The target is an HxlR family transcriptional regulator from Paenibacillus.

Target sequence (residues cited without a prefix): MSEHSEHNEEYEVCTEVIGEVLKIVAVKRAVHVIGELHDGPQRFNRLRRNLGNISTQSLTVILRHLEQNGIIQRQVMPTMPVTVEYSLTEQGREFEDVLNVIHDWGASRREHRTSLGKASSLSEK

Starting antibody Fv (heavy chain H: and light chain L:, each numbered sequentially): VH: QVQLVQSGAEVKKPGSSVKVSCKASGYSFSSHNMSWVRQAPGQGLEWIGGIRMYLDKTNYNAKFQGRVTITVDKSTTTAYMELSSLRSEDTAVYFCARVFITSSSYSLDVWGQGTTVTVSS VL: DIQMTQSPSSLSASVGDRVTITCKASQSVQKYVAWYQQKPGKAPKFLIYAGSNRASGVPDRFSGSGSGTDFTLTISSLQPEDFATYFCQQTYSFPRTFGQGTKLEIK

Predicted structure:
């Protein structure tokens, strides 16, 4: 073995892949930015307003993070004056399937834990 | 197997409201987003709005903003569309439709049977 | 709002004909166009997504093409069950606007 070493290496690769995906949404409000860009391309200040006037610094960090991960793209429009729009890439649009599955699982889990909490509360009384 | 079953036809007076229900079955309700579309007699399709399940975020066609509310009840796997301040031009068949899972598209893969709403004095 | 303009508004054709319906967007929607078939009194049926991908169970005679602003739906050999109204829809941004429809009638 070699088998033990190869087996451990395979587990590390599997968890690394999952970790890379989770890092995309680990940044605060990243999911909300993705959700807003499903509306269509948006300029920075419109996106900031639609996110409840999130700070310029916070939004810049999130947009850079999402761009570096291939979720969004930045487009300089040939207008006068020049305008910049943010939009989802094809991978960014696909990521909603991941979010839907995560949400579906999490919603089911929350219902279960709420039921157990209610039962425990009632039995104490 | 996958079905969207809508509530029955409604006859309404101008100025009133209508709430159409759409019961989903045969799939995990929260795994797909939902849209509402209408079709006036002899006319084309008009997108009303939709809801994204993972954020509970609604989006509305600006034509209907302020008059339409889209909600879901995940415990009963039912979507709702309520249209207020009804006018005669709101007479149409109203459809709920499930958003296709392939996320590079926002196409509508399963449709309800439609609910006829007639607005007349 | 992105306008979707279909051509022609109506079309007469015979069984076995090749039919082409076009859809033009008022601005680029990249590849994000869907096509639907609707028969009288029925809900629309999902045909094509993302410009060129057939939905499950859709016959090979249906094909979609295009990107940017110009899109086509082609039926390579028309069958009796294909007489219907066809709609395009842009799925790039909200509102997810539809074309006005193309009615395909038997000649």
């Amino acid at each position: 073995m070699s088998e033990h070493s190869e087996h451990n290496e395979e587990y590390e690769v599997c968890t690394e892949v999952i970790g890379e995906v989770l890092k995309i949404v680990a940044v605060k409000r990243a999911v909300h930015v993705i959700g807003e860009l499903h509306d269509g391309p948006q300029r920075f200040n419109r996106l900031r307003r639609n996110l409840g006037n999130i700070s310029t610094q916070s939004l810049t960090v999130i947009l850079r993070h999402l761009e570096q991960n291939g979720i969004i793209q930045r487009q300089v429009m040939p207008t006068m004056p020049v305008t910049v729009e943010y939009s989802l890439t094809e991978q960014g649009r696909e990521f909603e399937d991941v979010l839907n599955v995560i949400h579906d699982w999490g919603a089911s889990r929350r219902e279960h834990r709420t039921s157990l909490g209610k039962a425990s509360s009632l039995s104490e009384k | 197997q996958v079905q969207l079953v809508q509530s029955g036809a409604e006859v309404k007076k101008p100025g009133s409201s209508v709430k159409v229900s759409c019961k989903a079955s045969g799939y995990s309700f929260s795994s797909h987003n939902m849209s509402w579309v209408r079709q006036a007699p002899g006319q084309g399709l008009e997108w009303i709005g939709g809801i994204r399940m993972y954020l509970d975020k609604t989006n509305y066609n600006a034509k209907f903003q302020g008059r339409v509310t889209i909600t879901v009840d995940k415990s009963t796997t039912t979507a709702y569309m309520e249209l207020s301040s009804l006018r005669s031009e709101d007479t149409a068949v109203y459809f709920c439709a499930r958003v296709f899972i392939t996320s590079s598209s926002y196409s509508l893969d399963v449709w309800g049977q439609g609910t006829t709403v007639t607005v007349s004095s | 709002d992105i306008q979707m303009t279909q051509s022609p508004s109506s079309l007469s054709a015979s069984v076995g004909d090749r039919v082409t319906i076009t859809c033009k967007a008022s601005q680029s929607v990249q590849k994000y166009v869907a096509w639907y078939q609707q028969k009288p009194g029925k809900a629309p049926k999902f045909l094509i997504y993302a410009g060129s991908n057939r939905a499950s169970g859709v016959p090979d005679r249906f094909s979609g093409s295009g990107s940017g602003t110009d899109f086509t739906l082609t039926i390579s050999s028309l069958q009796p069950e294909d007489f219907a109204t066809y709609f395009c829809q842009q799925t790039y941004s909200f509102p997810r606007t539809f074309g006005q429809g193309t009615k395909l009638e038997i000649k």

All structures and binding effects here are computed, not measured.

## Variant 1

Problem: H:Ser104, in CDR-H3, hydrogen-bonds to target Arg93 through its backbone. What would you expect from H:Ser104His?

Solution: Expect weaker binding than the start, which remains the current lead. Histidine keeps that bond, lies against Glu90, Arg93 and Glu94, and hydrogen-bonds to Glu94. Its bulk may cost more than these contacts return.

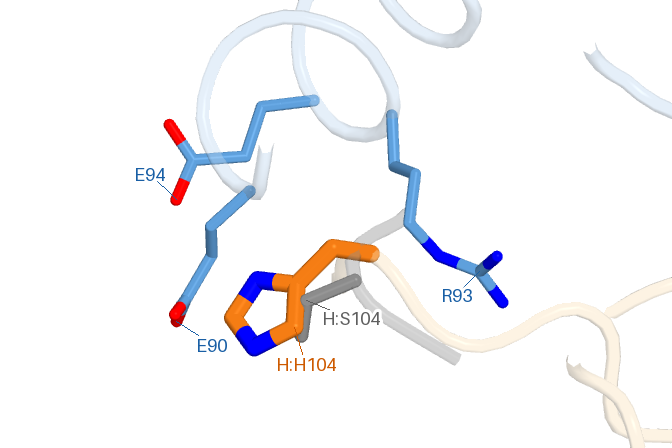
H:Ser104His beside Glu90, Arg93 and Glu94, with the old side chain gray, the new one orange and target residues blue. Each close-up shows one of several predicted models, with close polar atoms joined by dashes; only those that persist from model to model count as bonds in the text.

## Variant 2

Problem: H:Arg52, in CDR-H2, touches Gly35 and His38, hydrogen-bonds to the Gly35 backbone and forms a salt bridge with Asp39. Judge H:Arg52Gly: does binding drop?

Solution: Yes, predicted binding drops. Glycine makes no lasting target contact, probably leaving this patch uncovered.

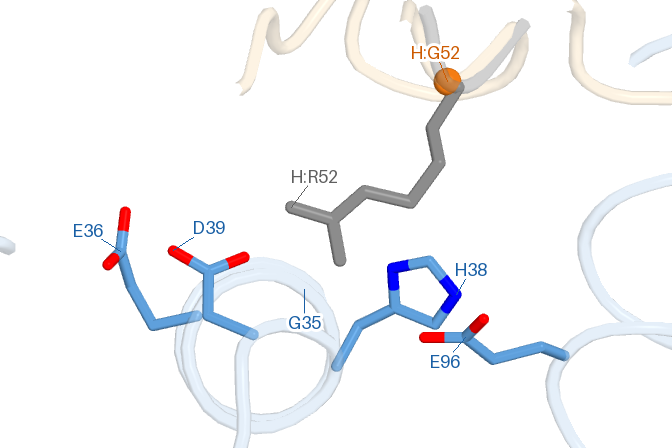
H:Arg52Gly near Gly35, His38 and Asp39.

## Variant 3

Problem: H:Ser105, in CDR-H3, only grazes Arg93. Would H:Ser105Ile make a stronger or a weaker candidate?

Solution: Far weaker, the prediction suggests. The binder cannot be placed reliably on the target, so contacts offer no explanation.

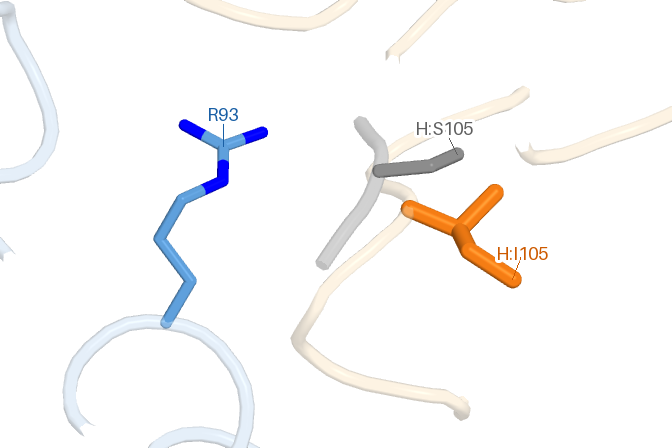
H:Ser105Ile with Arg93.

## Variant 4

Problem: H:Ser104 holds Arg93 by a backbone hydrogen bond. Does H:Ser104Gly hurt binding?

Solution: No, it is predicted to help, and this becomes the current lead. The Arg93 bond survives. Elsewhere, H:Asn33 and H:Tyr54 gain hydrogen bonds to Asn100, while those to His103 disappear. Glycine may let the loop relax and the binder settle differently.

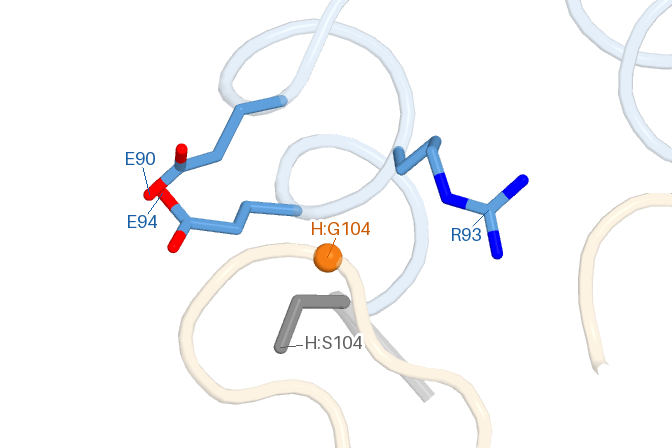
H:Ser104Gly near Glu90, Arg93 and Glu94.

## Variant 5

Problem: L:Phe94, in CDR-L3, rests against His38 and Asp39, with a backbone-to-backbone hydrogen bond to the latter. Would L:Phe94Ala outcompete the current lead?

Solution: Yes, as modelled it would, and the mutation is carried forward. Alanine keeps both Asp39 interactions, while hydrogen bonds form from L:Arg96 to His38 and from H:Tyr106 to Glu96. Removing the ring perhaps gives these side chains room.

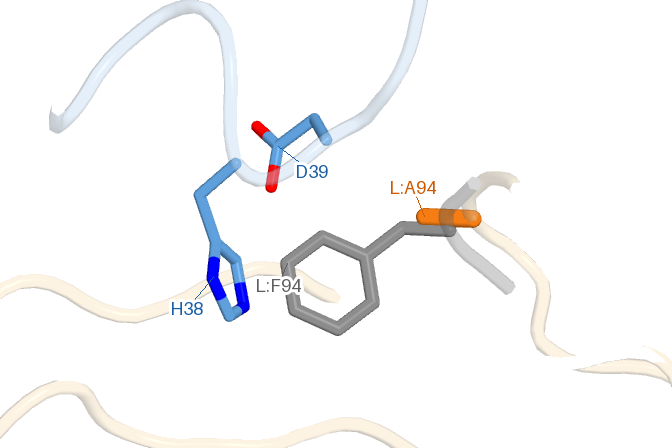
L:Phe94Ala beside His38 and Asp39.

## Variant 6

Problem: H:Tyr54, in CDR-H2, nestles among Val31, Glu96, Leu99, Asn100 and His103, hydrogen-bonding to Glu96 and, by its backbone, to Asn100. Tell me whether H:Tyr54Lys affects binding.

Solution: It seems to: computed binding weakens. Lysine touches Asn100 and His103 and forms a salt bridge with Asp104, but leaves Val31, Glu96 and Leu99. The charge pair apparently cannot replace aromatic packing.

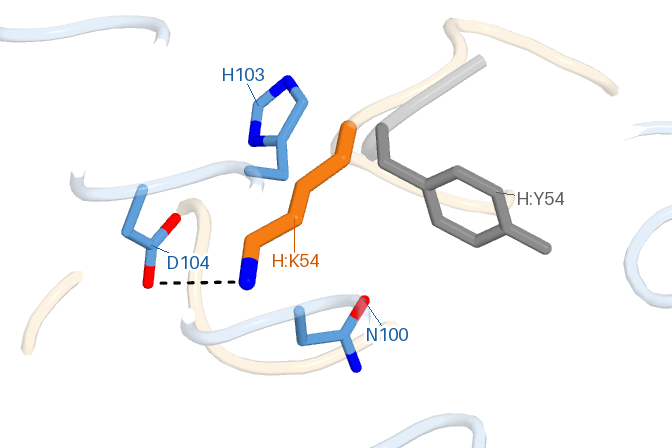
H:Tyr54Lys near Asn100, His103 and Asp104, with the old binder overlaid on the new pose.

## Variant 7

Problem: H:Gly104 meets Arg93 through a backbone hydrogen bond. What would you expect from H:Gly104Tyr?

Solution: Expect weaker binding. Tyrosine keeps the bond and covers Glu90, Arg93 and Glu94, but H:Ile101 and L:Tyr92 lose interactions with Arg93, as does H:Ser103 with Glu94. The ring probably unsettles its neighbours.

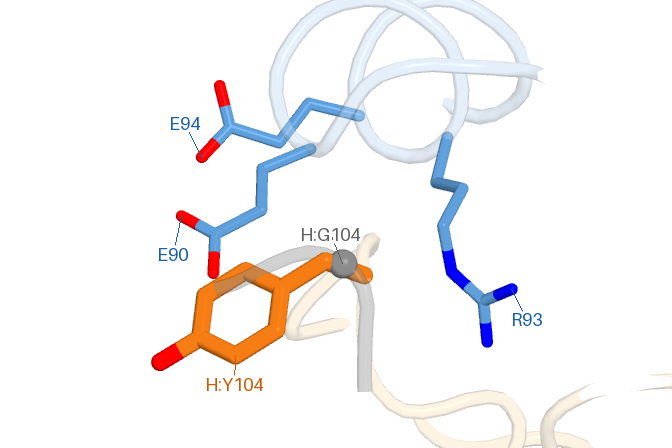
H:Gly104Tyr beside Glu90, Arg93 and Glu94.

## Variant 8

Problem: The current lead still has H:Gly104 bonded to Arg93. Judge H:Gly104Phe: does binding drop?

Solution: Yes, predicted binding drops sharply. Phenylalanine touches Glu90 and Glu94 but loses the backbone bond to Arg93. That loss, plus a wholly nonpolar ring beside acidic residues, may explain why it fares worse than tyrosine.

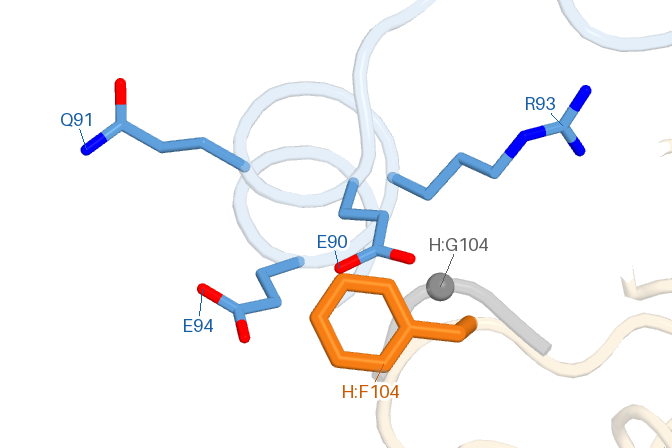
H:Gly104Phe with Glu90, Gln91, Arg93 and Glu94.

## Variant 9

Problem: H:Arg52 now touches His38 and bonds to the Gly35 backbone. In CDR-H3, H:Ile101 lies against Arg93, Glu94 and Asp97, and H:Thr102 brushes Glu94. Would combining H:Arg52Leu, H:Ile101Ser and H:Thr102Gly make a stronger or a weaker candidate?

Solution: Stronger, by prediction, and all three enter the current lead. Leucine covers Gly35 and His38, serine hydrogen-bonds to Asp97, and glycine still only brushes Glu94. Nearby, H:Leu55 gains contact with Val31 and His32. Leucine plausibly supplies packing that H:Gly52 lacked, while serine suits a charged surface, but no single mutation can be credited.

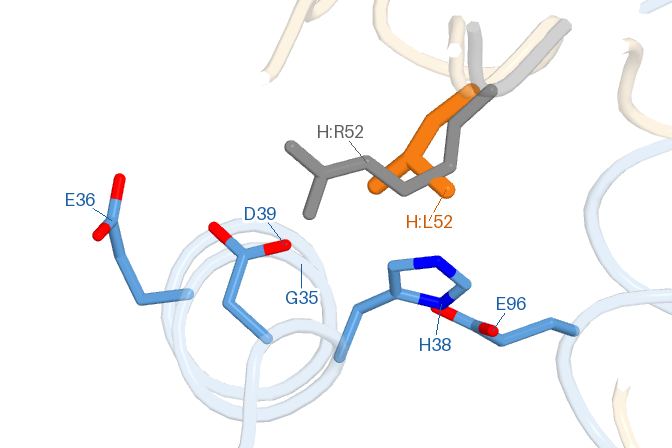
H:Arg52Leu near Gly35, His38 and Asp39.

## Variant 10

Problem: H:Tyr54 occupies the patch around Val31 and Leu99, its neighbour H:Leu55 touches Val31 and His32, and H:Ser101 bonds to Asp97. Do H:Tyr54Arg, H:Leu55Arg and H:Ser101Lys together hurt binding?

Solution: Yes, they hurt modelled binding. The binder shifts: H:Arg54 forms a salt bridge with Asp104 and H:Arg55 with Glu36, while H:Lys101 finds no stable partner. Lost nonpolar packing and the missing Asp97 bond probably outweigh the new charge pairs, though the effects cannot be separated.

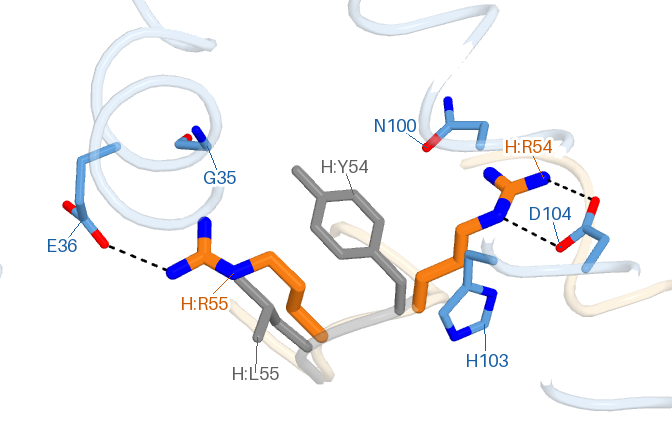
H:Tyr54Arg and H:Leu55Arg near Gly35, Glu36, Asn100, His103 and Asp104, with the old binder overlaid on the new pose.

## Variant 11

Problem: H:Tyr54 packs its ring against the target's helices and offers its hydroxyl to Glu96. Would H:Tyr54Phe outcompete the current lead?

Solution: Plausibly not; they are predicted to be evenly matched, so tyrosine stays. Phenylalanine loses the Glu96 hydrogen bond but keeps the packing and the backbone bond to Asn100. The ring seems to matter more than the hydroxyl.

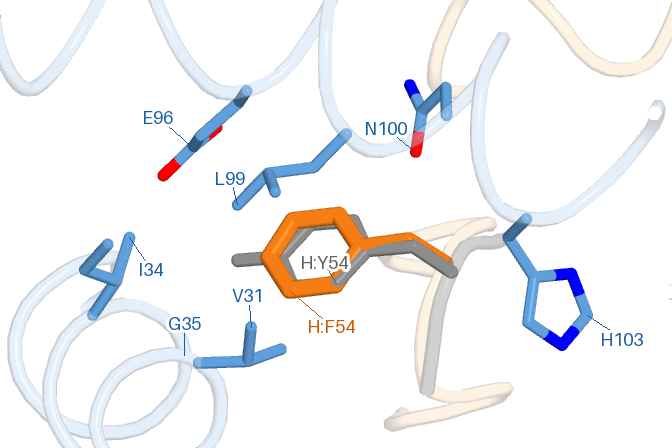
H:Tyr54Phe among Val31, Glu96, Leu99, Asn100 and His103.

## Variant 12

Problem: H:Ser31, in CDR-H1, skims Asp97, Asn100 and Val101. Tell me whether H:Ser31Ala affects binding.

Solution: In the prediction it doesn't appear to, and serine stays. Alanine rests against Asp104, and the hydroxyl seems dispensable.

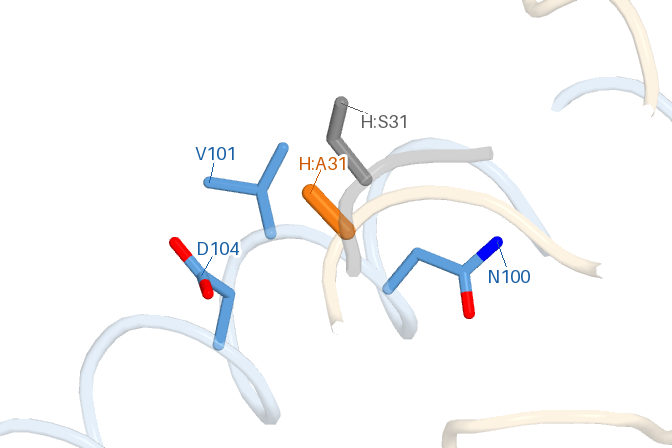
H:Ser31Ala near Asn100, Val101 and Asp104.

## Variant 13

Problem: L:Ala94 touches Asp39 and bonds to it backbone to backbone. What would you expect from L:Ala94Gly?

Solution: Expect roughly unchanged binding, so alanine is retained. Glycine gives up the packing but preserves the backbone bond, which is probably this position's main contribution.

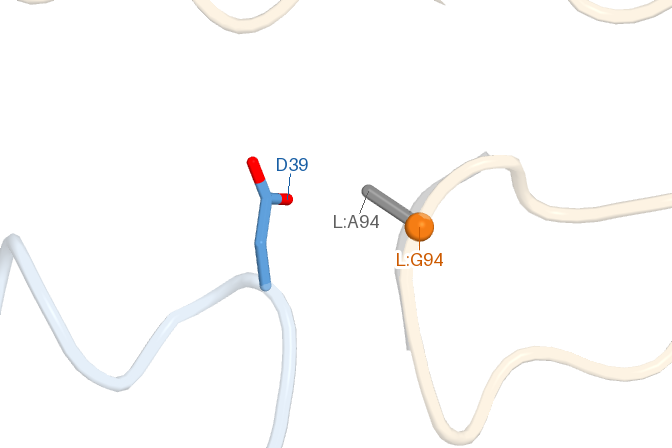
L:Ala94Gly beside Asp39.

## Variant 14

Problem: L:Arg96, in CDR-L3, hydrogen-bonds to the backbone and side chain of His38, close to the similarly charged Arg93. Judge L:Arg96Lys: does binding drop?

Solution: No, computed binding holds steady, and the current lead stands. Lysine keeps the positive charge and the bond to the His38 side chain, which apparently suffices.

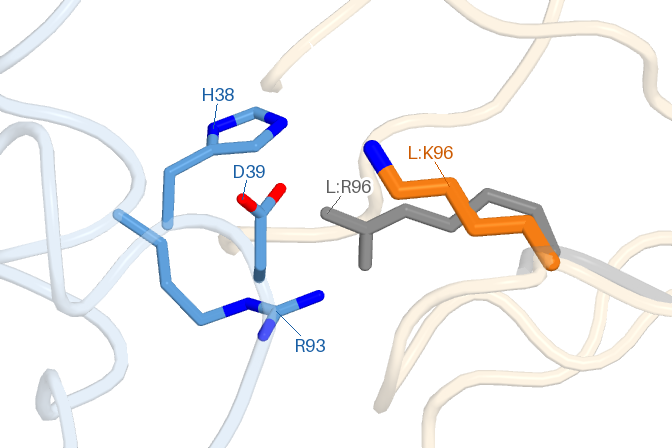
L:Arg96Lys with His38, Asp39 and Arg93.

## Variant 15

Problem: H:Met53, in CDR-H2, grazes target Asn100 and His103. The H:Ser103 backbone bonds to Glu94. L:Tyr92, in CDR-L3, leans on Pro41 and bonds to Arg93 through its backbone. Would combining H:Met53Asn, H:Ser103His and L:Tyr92Trp make a stronger or a weaker candidate?

Solution: Neither; it is predicted to be equivalent, and none is kept. Asparagine remains peripheral, histidine adds a hydrogen bond to Glu90, and tryptophan touches Pro41 and Ser87 but loses the Arg93 bond. Gains and losses may cancel.

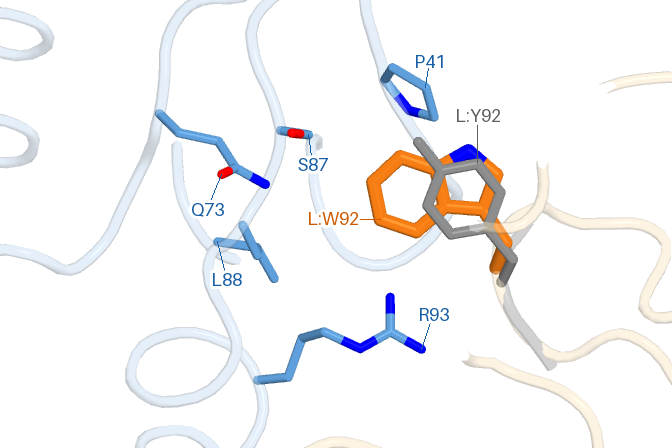
L:Tyr92Trp near Pro41, Ser87 and Arg93.

## Variant 16

Problem: H:Ser28, in CDR-H1, hydrogen-bonds to Asp104. Does H:Ser28Lys hurt binding?

Solution: No, modelled binding is essentially unchanged, and serine stays. Lysine forms a salt bridge with Asp104, perhaps too exposed to water to add much.

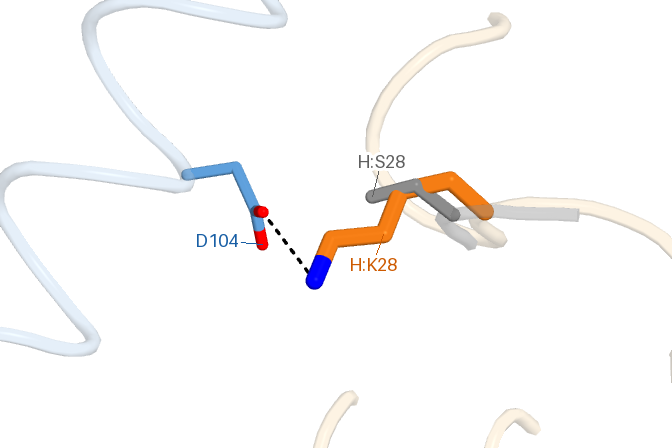
H:Ser28Lys beside Asp104.

## Variant 17

Problem: H:Ser28 still bonds to Asp104. Would H:Ser28Thr outcompete the current lead?

Solution: Plausibly not; predictions put them level. Threonine scarcely reaches Asp104, suggesting that this hydrogen bond contributes little.

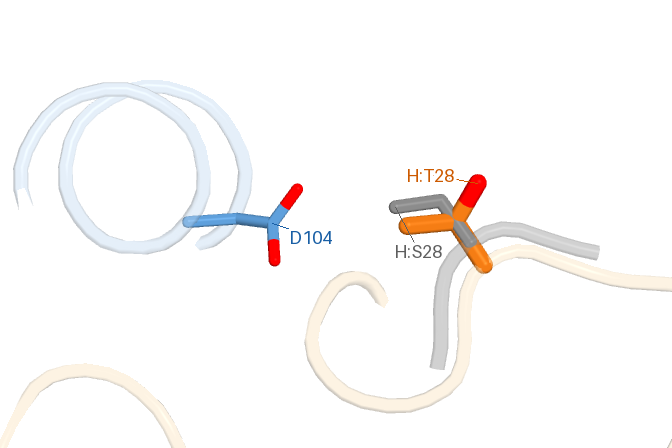
H:Ser28Thr beside Asp104.

## What the target wants

Variant 9 is the best design overall, with a confidently modelled interface and far better predicted binding than the start. It carries H:Arg52Leu, H:Ile101Ser, H:Thr102Gly, H:Ser104Gly and L:Phe94Ala.

Final sequence: VH: QVQLVQSGAEVKKPGSSVKVSCKASGYSFSSHNMSWVRQAPGQGLEWIGGILMYLDKTNYNAKFQGRVTITVDKSTTTAYMELSSLRSEDTAVYFCARVFSGSGSYSLDVWGQGTTVTVSS VL: DIQMTQSPSSLSASVGDRVTITCKASQSVQKYVAWYQQKPGKAPKFLIYAGSNRASGVPDRFSGSGSGTDFTLTISSLQPEDFATYFCQQTYSAPRTFGQGTKLEIK

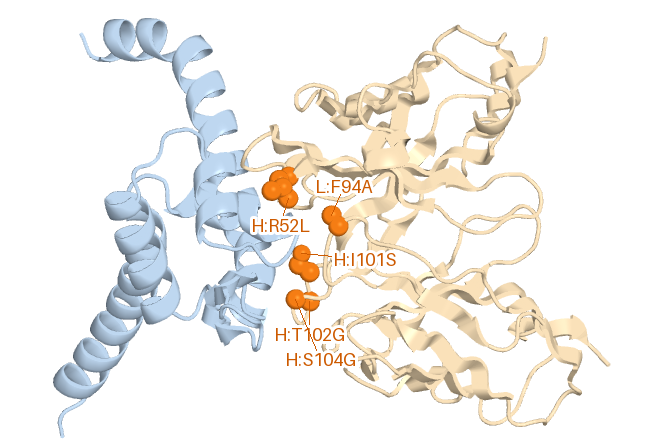
The final complex, with the target pale blue, the binder pale orange and side chains that differ from the start as orange spheres.

The predictions favor nonpolar packing from CDR-H2: an aromatic ring at H:54 against Val31, Leu99 and His103, with leucines at H:52 and H:55, although neither leucine is tested alone. They favor small residues where the backbone does the bonding: glycine at H:104 for Arg93, and alanine or glycine at L:94 for Asp39. Polar contacts complete the interface, including H:Ser101 with Asp97, H:Lys57 with Glu36 and Asp39, H:Tyr106 with His38 and Glu96, and arginine or lysine at L:96 with His38. H:28 and H:31 tolerate the changes tried.

The predictions argue against rings at H:104, phenylalanine at L:94, isoleucine at H:105 and glycine at H:52. Acidic as this surface is, they also discourage trading CDR-H2 packing for salt bridges.